# An antibody Fv against an HPr family phosphocarrier protein

The binder covers a mostly helical surface of a bacterial HPr family phosphocarrier protein, along with a neighbouring strand and loops. Methionine, isoleucine, leucine and valine side chains make much of this surface hydrophobic, with polar and charged groups alongside them.

Target sequence: MRVGNLYEVEVTLQNSQGMHVRPAKLFVELAIKFSSHVDVVFKDLSANGKSIMGLLGLLAYKGCTLKIRATGDDAQEAVTALAKLVNSGFNEE

Starting Fv: VH: QVQLVQSGAEVKKPGASVKVSCKASGYTFTSYGMHWVRQAPGQGLEWVGWIQNYHGATFYAQKFRGRVTMTRDTSISTAYMELSRLRSDDTAVYYCARGARGGSSDDFGYWGRGTLVTVSS VL: QAVLTQPPSVSGAPGQRVTISCTGSSSNIDLFLFFHWYQQLPGTAPKLLIYGDNKRPSGVPDRFSGSKSGTSASLAITGLQAEDEADYYCQSFDEKLMAEVFGGGTQLTVL

Modelled complex:
Amino acid sequence: MRVGNLYEVEVTLQNSQGMHVRPAKLFVELAIKFSSHVDVVFKDLSANGKSIMGLLGLLAYKGCTLKIRATGDDAQEAVTALAKLVNSGFNEE
Amino acid sequence: QVQLVQSGAEVKKPGASVKVSCKASGYTFTSYGMHWVRQAPGQGLEWVGWIQNYHGATFYAQKFRGRVTMTRDTSISTAYMELSRLRSDDTAVYYCARGARGGSSDDFGYWGRGTLVTVSS
Amino acid sequence: QAVLTQPPSVSGAPGQRVTISCTGSSSNIDLFLFFHWYQQLPGTAPKLLIYGDNKRPSGVPDRFSGSKSGTSASLAITGLQAEDEADYYCQSFDEKLMAEVFGGGTQLTVL
């Protein structure tokens, strides 16, 4: 029995207010389009990347490094797309 | 197997405080947050708040801010909800609940059996 | 304040289809990202029935389905059975309040 591959990428939060409600919503809206499980890791914390409350609870700020980790059949596409969103600063300052 | 075991029923007088516990097992406690939800007799579900068990950050429903405190003891995998200045309309079953997937989530996939808190004079 | 409105009760005969609505009071479509549904049998804790608008946890039969349109969500139950008699709640996250919100609940009676 096989599951999909694990993919991981590091990103740095670019937007001035970090992972607050609007970025968390945008992240989740994109993440749910992928079947893969998605985790966002900050320091010793892991949050479900498909959970707004989980992402908010990371207390991640501008300049911090996050790991986006995905597992599943579309995991590479998931981390690629989500990293692009984070690297764009969620199109805000 | 995820289990959430809550403390027993409590009877309190108006003005007192109550502290309900929720002991978790079957998973890494600090990897998840804990929601608290209450249900008055014959009424619907009402969200009270959420605590991230790793660092203790809390989010409270506005109705309960100033009266509720959520804490946890990671050494015994136990979350707590304390409600102060009790009044009769705080009579309810209080549930702890965990999200269905890692970290925290907006869906409540696992529930404790509830703790009845009765506030009467 | 966001309110999720459900009909207080619905009923159906065995084998029929029923739907339960869940409507947000806000006109802003972005206030309610996902709707989740819970079944509560008398004297028990709620049980997750539908998550992420339309996904079923393992063990939930496919005769339960969910959908969303704008700030409204719907739970459909086909092939209605006696054991479906229960209370049903919708729930979503309100980003303005930064809080989880439940609907008022719907009592389903199987006739």

All structures and outcomes described here are model predictions, and none comes from an experiment. Numbering is sequential along each chain and follows no antibody scheme. Binder residues are marked VH or VL, and all others belong to the target.

At the start, VH Trp47, VH Trp50, VH Phe59 and VL Phe93 gather around target Met53. CDR-H2 reaches Asp44, Leu45, Gly57 and Leu59, while the VL loops cover the helix that runs through Val21 and Ile32. Each candidate is made from the best design so far, the incumbent, and compared with it.

## Candidate 1

The mutations are VH histidine 55 to aspartate, VH glycine 102 to arginine and VL alanine 99 to serine. Predicted binding is greatly reduced, and the starting design remains the incumbent.

In the incumbent, VH His55 lies against Leu45 and Leu59 and hydrogen-bonds to the Gly57 backbone. VH Gly102 only grazes His37 and Asn48, and VL Ala99 makes no lasting contact. The candidate cannot be placed reliably, so the cause is uncertain, although a carboxylate beside two leucines is a plausible liability.

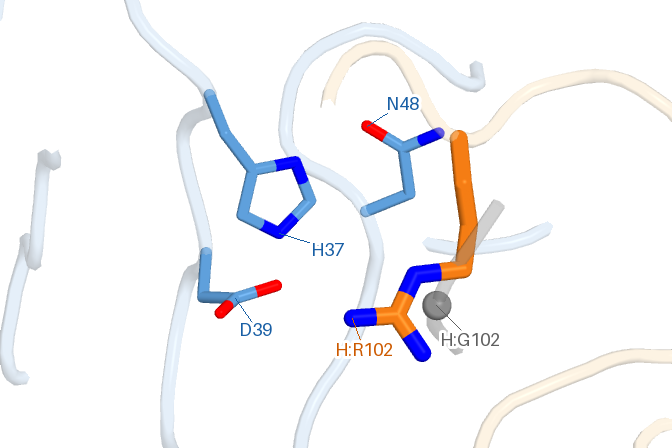
VH glycine 102 to arginine, laid onto the incumbent's pose near target His37, Asp39 and Asn48, with the old side chain gray, the new one orange and target residues blue. Dashes in these pictures mark polar contacts in a single prediction; the text counts only contacts that most of the models share.

## Candidate 2

This candidate combines VH glycine 103 to glutamate, VH serine 105 to glutamate and VL glutamate 100 to threonine. Predicted affinity rises, and all three mutations are carried forward.

In CDR-H3, VH Glu105 rests against Asn48 and Ser51, which the serine only brushed, while VH Glu103 skims Asn48 and Lys50. VL Thr100 gives up a marginal contact with Met53. Elsewhere, VH Ala57 meets Leu59 and VH Trp47 leaves Met53. Fuller packing at VH 105 may explain the gain, but the three effects cannot be separated here.

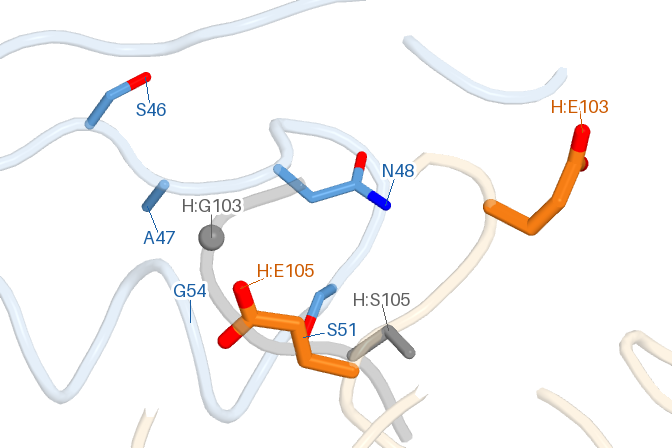
VH serine 105 to glutamate and VH glycine 103 to glutamate, with target Ser46, Ala47, Asn48, Ser51 and Gly54.

## Candidate 3

VH glycine 102 to proline is paired with VL phenylalanine 32 to tyrosine. Predicted binding is improved, making this the incumbent.

Neither new side chain touches the target steadily, so direct contacts do not explain the result. Proline restricts the backbone and may reshape CDR-H3. Consistent with that, VH Glu105 trades Ser51 for Met53, and VH Glu103 settles against Asn48, close to the like charge of Asp39.

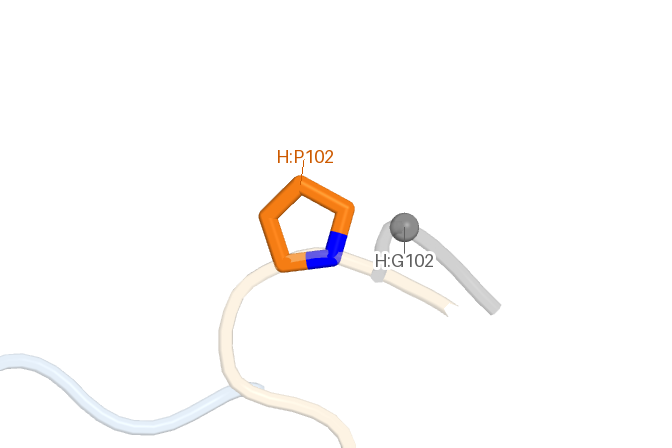
VH glycine 102 to proline, with the earlier binder laid onto the new pose and no target residue near enough to draw.

## Candidate 4

Three mutations come together: VL leucine 31 to phenylalanine, VL phenylalanine 93 to methionine and VL methionine 98 to leucine. Predicted affinity falls sharply, and the incumbent stays.

In CDR-L3, VL Phe93 spans Val21, Ile52, Met53 and Leu56, whereas methionine reaches only Ile52 and Met53. VL Leu98 keeps the Val21 contact, and VL Phe31 loses a faint touch on Lys25. Hydrogen bonds from VH Tyr54 to Asp44 and from VH Asp106 to Ser51 also disappear. Removing a broad ring from the hydrophobic patch is a likely contributor, though it is not tested alone.

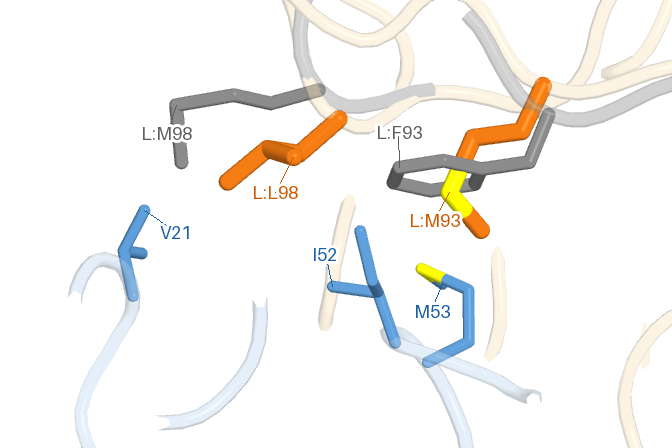
VL phenylalanine 93 to methionine and VL methionine 98 to leucine near target Val21, Ile52 and Met53, with the earlier binder laid onto the new pose.

## Candidate 5

Together, VH serine 104 to threonine and VL methionine 98 to asparagine are expected to hurt binding. Neither is kept.

VH 104 exchanges a glancing contact with Ser51 for one with Asn48, and VH Tyr54 loses its hydrogen bond to Asp44. VL Asn98 still meets Val21, but a polar amide probably suits that valine less well than methionine does. Either mutation could be responsible.

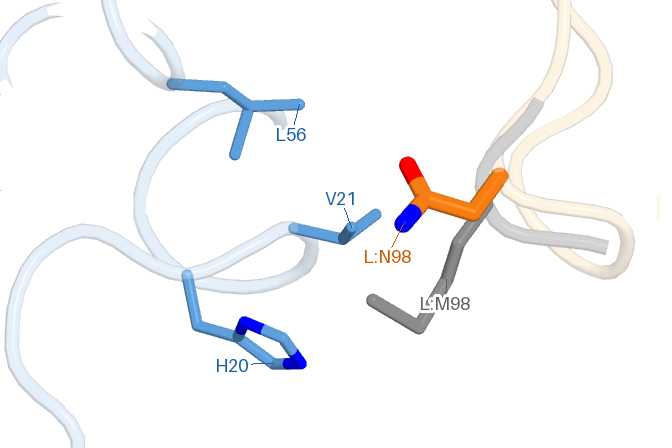
VL methionine 98 to asparagine, with target His20, Val21 and Leu56.

## Candidate 6

The single mutation is VH glutamate 103 to glycine, which restores the starting residue. Predicted binding is greatly improved, and the candidate becomes the incumbent.

The glutamate lies against Ala47 and Asn48 but holds its negative charge near Asp39. Glycine removes that pairing and forms a backbone-to-backbone hydrogen bond with Asn48. VH Ser104 now also bonds to Asn48, VH Glu105 reaches Gly54 and VH Trp47 returns to Met53. Relief of repulsion and a closer fit to the strand apparently outweigh two losses: the VH Tyr54 bond to Asp44 and the VH Phe59 contact with Leu56.

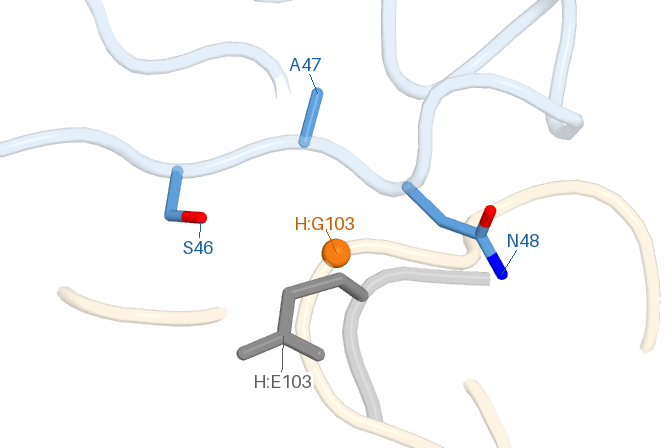
VH glutamate 103 to glycine, with target Ser46, Ala47 and Asn48.

## Candidate 7

VH histidine 55 to aspartate and VL alanine 99 to serine appear again, now with proline at VH 102. Predicted affinity falls steeply, leaving the incumbent in place.

As with candidate 1, no dependable pose emerges, so the arginine is not needed for such a drop. VL Ala99 has no stable target contact, while VH His55 bonds to the Gly57 backbone and leans on Leu59. That makes the aspartate the likelier cause.

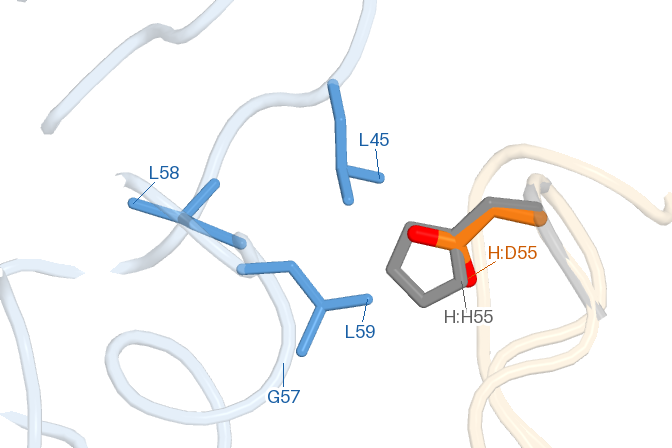
VH histidine 55 to aspartate, laid onto the incumbent's pose beside target Leu45, Gly57, Leu58 and Leu59.

## Candidate 8

With VL phenylalanine 34 to tyrosine alone, predicted binding is reduced. The incumbent keeps its phenylalanine.

Both rings sit against Ile32, so the contacts offer no clear explanation. The added hydroxyl may be costly to shield from water at this CDR-L1 position.

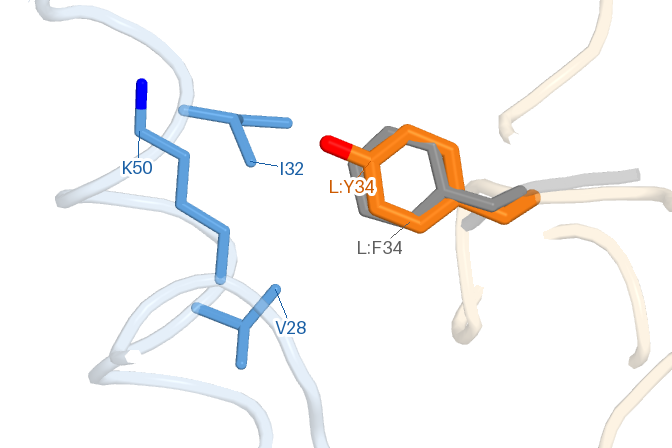
VL phenylalanine 34 to tyrosine, with target Val28, Ile32 and Lys50.

## Candidate 9

This candidate carries VH tyrosine 54 to isoleucine and VL threonine 100 to tryptophan. The pair is expected to hurt binding badly and is dropped.

VH Ile54 keeps Leu45 but loses the tyrosine's contact with Asp44. VL Trp100 adds packing against Ile52 and Met53, yet VH Trp47 leaves Met53, and the hydrogen bond to Gly57 passes from VH His55 to VH Gln52. The bulky indole may displace existing partners of Met53, or the smaller isoleucine may unsettle CDR-H2.

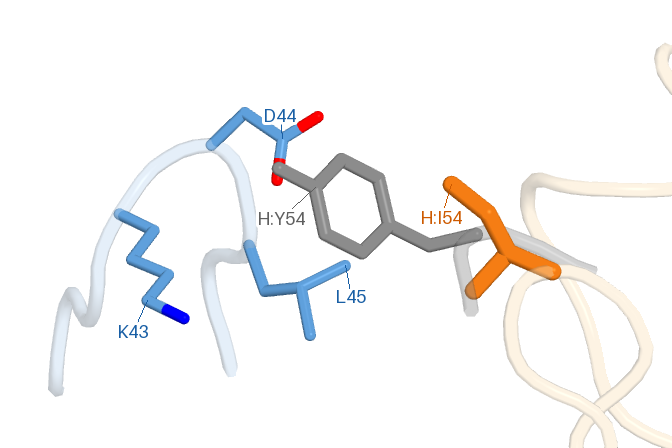
VH tyrosine 54 to isoleucine, with target Lys43, Asp44 and Leu45.

## Candidate 10

VH glutamate 105 to serine puts back the starting residue. Predicted affinity falls by a wide margin, so the glutamate stays.

VH Glu105 lies across Met53 and Gly54 while its backbone bonds to Ser51. Serine makes its own hydrogen bonds, to Ser51 and the Gly54 backbone, but lacks that packing. Its neighbours also lose bonds: VH Ser104 to Asn48, and VH Asp106 to the backbone of Ile52 and Met53. The longer side chain seems to help seat the whole loop, and no salt bridge is involved.

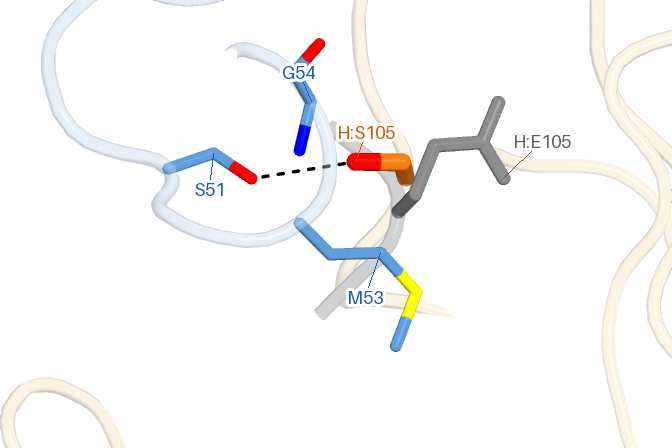
VH glutamate 105 to serine, with target Ser51, Met53 and Gly54.

## Candidate 11

The mutations are VH glutamine 52 to arginine, VH histidine 55 to tyrosine and VH glutamate 105 to alanine. Predicted binding is strongly reduced, and none is retained.

VH 52 shifts from Leu45 to Gly57. VH Tyr55 touches Leu45, Leu58 and Leu59 and bonds to the backbone of Leu58 in place of Gly57. VH Ala105 keeps Met53 but loses Gly54 and the Ser51 bond, and VH Ser104 again loses its bond to Asn48. The resemblance to candidate 10 suggests that shortening VH 105 contributes, though the CDR-H2 mutations may too.

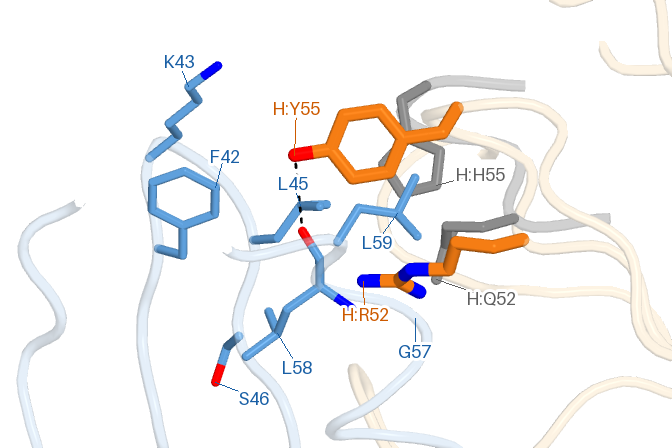
VH histidine 55 to tyrosine and VH glutamine 52 to arginine, with target residues including Leu45, Gly57, Leu58 and Leu59.

## Candidate 12

VH histidine 55 to methionine joins VL leucine 33 to tyrosine and VL phenylalanine 34 to tyrosine. Predicted affinity falls far below that of the incumbent, which stands.

VH Met55 retains Leu59 but cannot make the histidine's hydrogen bond, and VH Gln52 bonds to Gly57 instead. VL 33 moves from Val28 and Glu29 to Ile52, and VL 34 from Ile32 to Lys50. CDR-L1 thus appears to lose much of its hold on the helix, although VL Tyr32 picks up Glu29. The cost may be shared between the two chains.

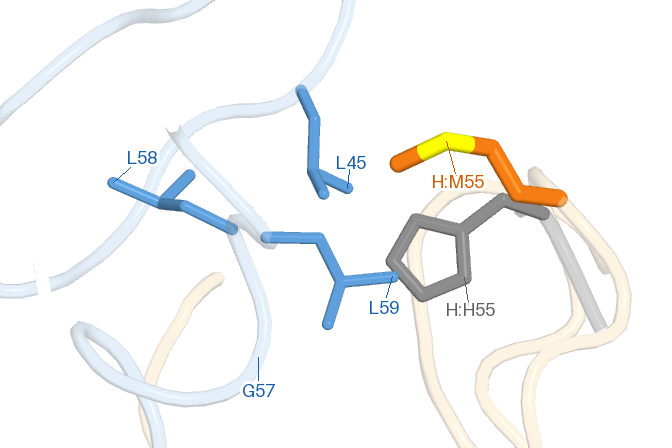
VH histidine 55 to methionine, with target Leu45, Gly57, Leu58 and Leu59.

## Candidate 13

VH serine 104 to tyrosine leaves predicted binding essentially unchanged, and the incumbent keeps its serine.

The hydrogen bond to Asn48 gives way to ring packing against Asn48, Lys50 and Ser51. VH Phe59 also gains Leu56, and VL Leu33 gains Ile52. The added packing may roughly repay the lost bond.

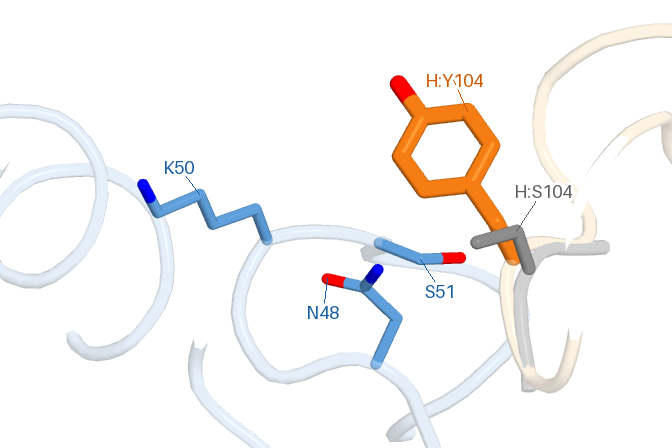
VH serine 104 to tyrosine, with target Asn48, Lys50 and Ser51.

## Candidate 14

This candidate combines VH histidine 55 to proline, VH glycine 103 to histidine and VH aspartate 106 to serine. The set is expected to hurt binding severely and is not carried forward.

The Fv adopts a different pose. VH Pro55 merely brushes Asn48, and VH His103 lies against Ile32 and Lys50, without the glycine's backbone bond. VH Asp106 bonds to Ser51 and the backbone of Ile52 and Met53 in the incumbent, but serine makes no lasting contact. Three hydrogen-bonding anchors vanish together, so their separate costs are unknown.

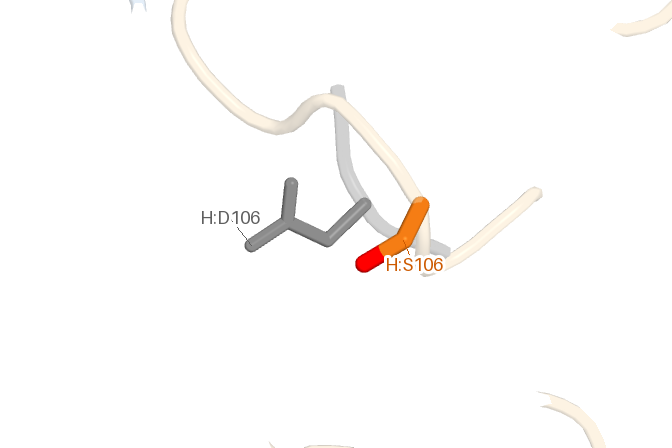
VH aspartate 106 to serine, with the earlier binder laid onto the new pose and no target residue close enough to show.

## Candidate 15

With VL phenylalanine 93 to tyrosine, predicted affinity is about level. The incumbent is retained.

Either ring rests on Ile52 and Met53. This site appears to accommodate a hydroxyl, unlike VL 34, but gains nothing evident from it.

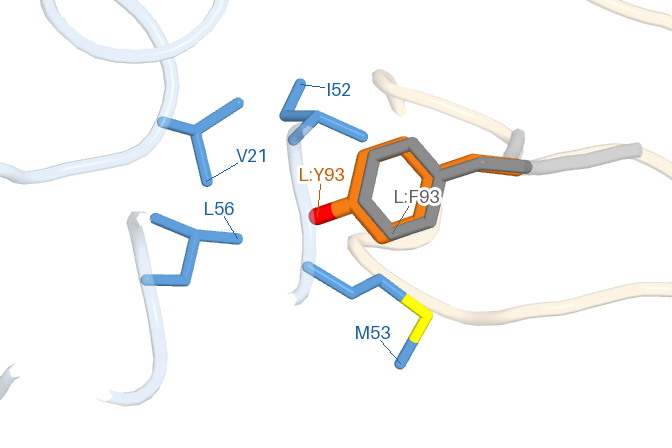
VL phenylalanine 93 to tyrosine, with target Val21, Ile52, Met53 and Leu56.

## The final design

Candidate 6 is the best of the series, with predicted binding greatly improved over the start. It differs from the start in carrying VH Pro102, VH Glu105, VL Tyr32 and VL Thr100, and its interface is modelled with confidence.

Final Fv: VH: QVQLVQSGAEVKKPGASVKVSCKASGYTFTSYGMHWVRQAPGQGLEWVGWIQNYHGATFYAQKFRGRVTMTRDTSISTAYMELSRLRSDDTAVYYCARGARPGSEDDFGYWGRGTLVTVSS VL: QAVLTQPPSVSGAPGQRVTISCTGSSSNIDLYLFFHWYQQLPGTAPKLLIYGDNKRPSGVPDRFSGSKSGTSASLAITGLQAEDEADYYCQSFDEKLMATVFGGGTQLTVL

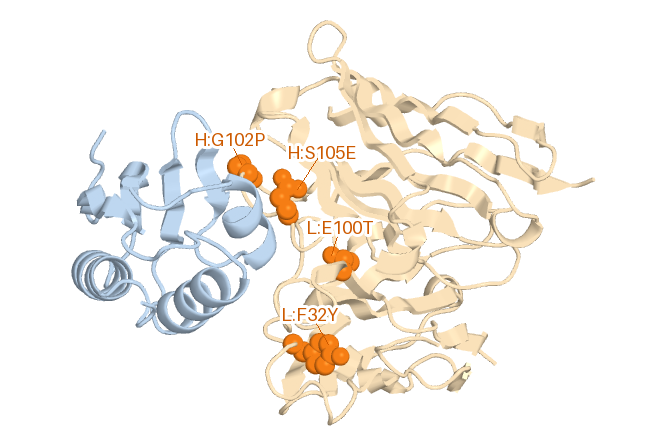
The whole final complex, with the target pale blue, the binder pale orange and side chains that differ from the start as orange spheres.

## What this target wants from a binder

The predictions favor an aromatic enclosure for Met53, formed here by VH His35, VH Trp47, VH Trp50 and VL Phe93, where tyrosine serves about equally well. Beside it, they favor a CDR-H3 that hydrogen-bonds to Asn48 and to the stretch from Ser51 to Met53. Single mutations give the firmest support to glycine over glutamate at VH 103 and glutamate over serine at VH 105, while VH 104 accepts serine or tyrosine. VH Asp106 looks important from its hydrogen bonds, but is never changed alone.

In CDR-H2, the favored design has tyrosine at VH 54 and histidine at VH 55, which both touches Leu59 and bonds to Gly57. Every candidate replacing that histidine fares much worse, though always alongside other mutations. On the VL side, the models favor nonpolar side chains at VL 33, VL 34 and VL 98, facing Val28, Ile32 and Val21, and retain a salt bridge from VL Glu95 to Lys25.

The predictions argue against an acidic side chain near Asp39, a short one at VH 105 and a hydroxyl on the VL 34 ring. They also caution against adding local contacts at the expense of the backbone hydrogen bonds that appear to hold the VH loops in place.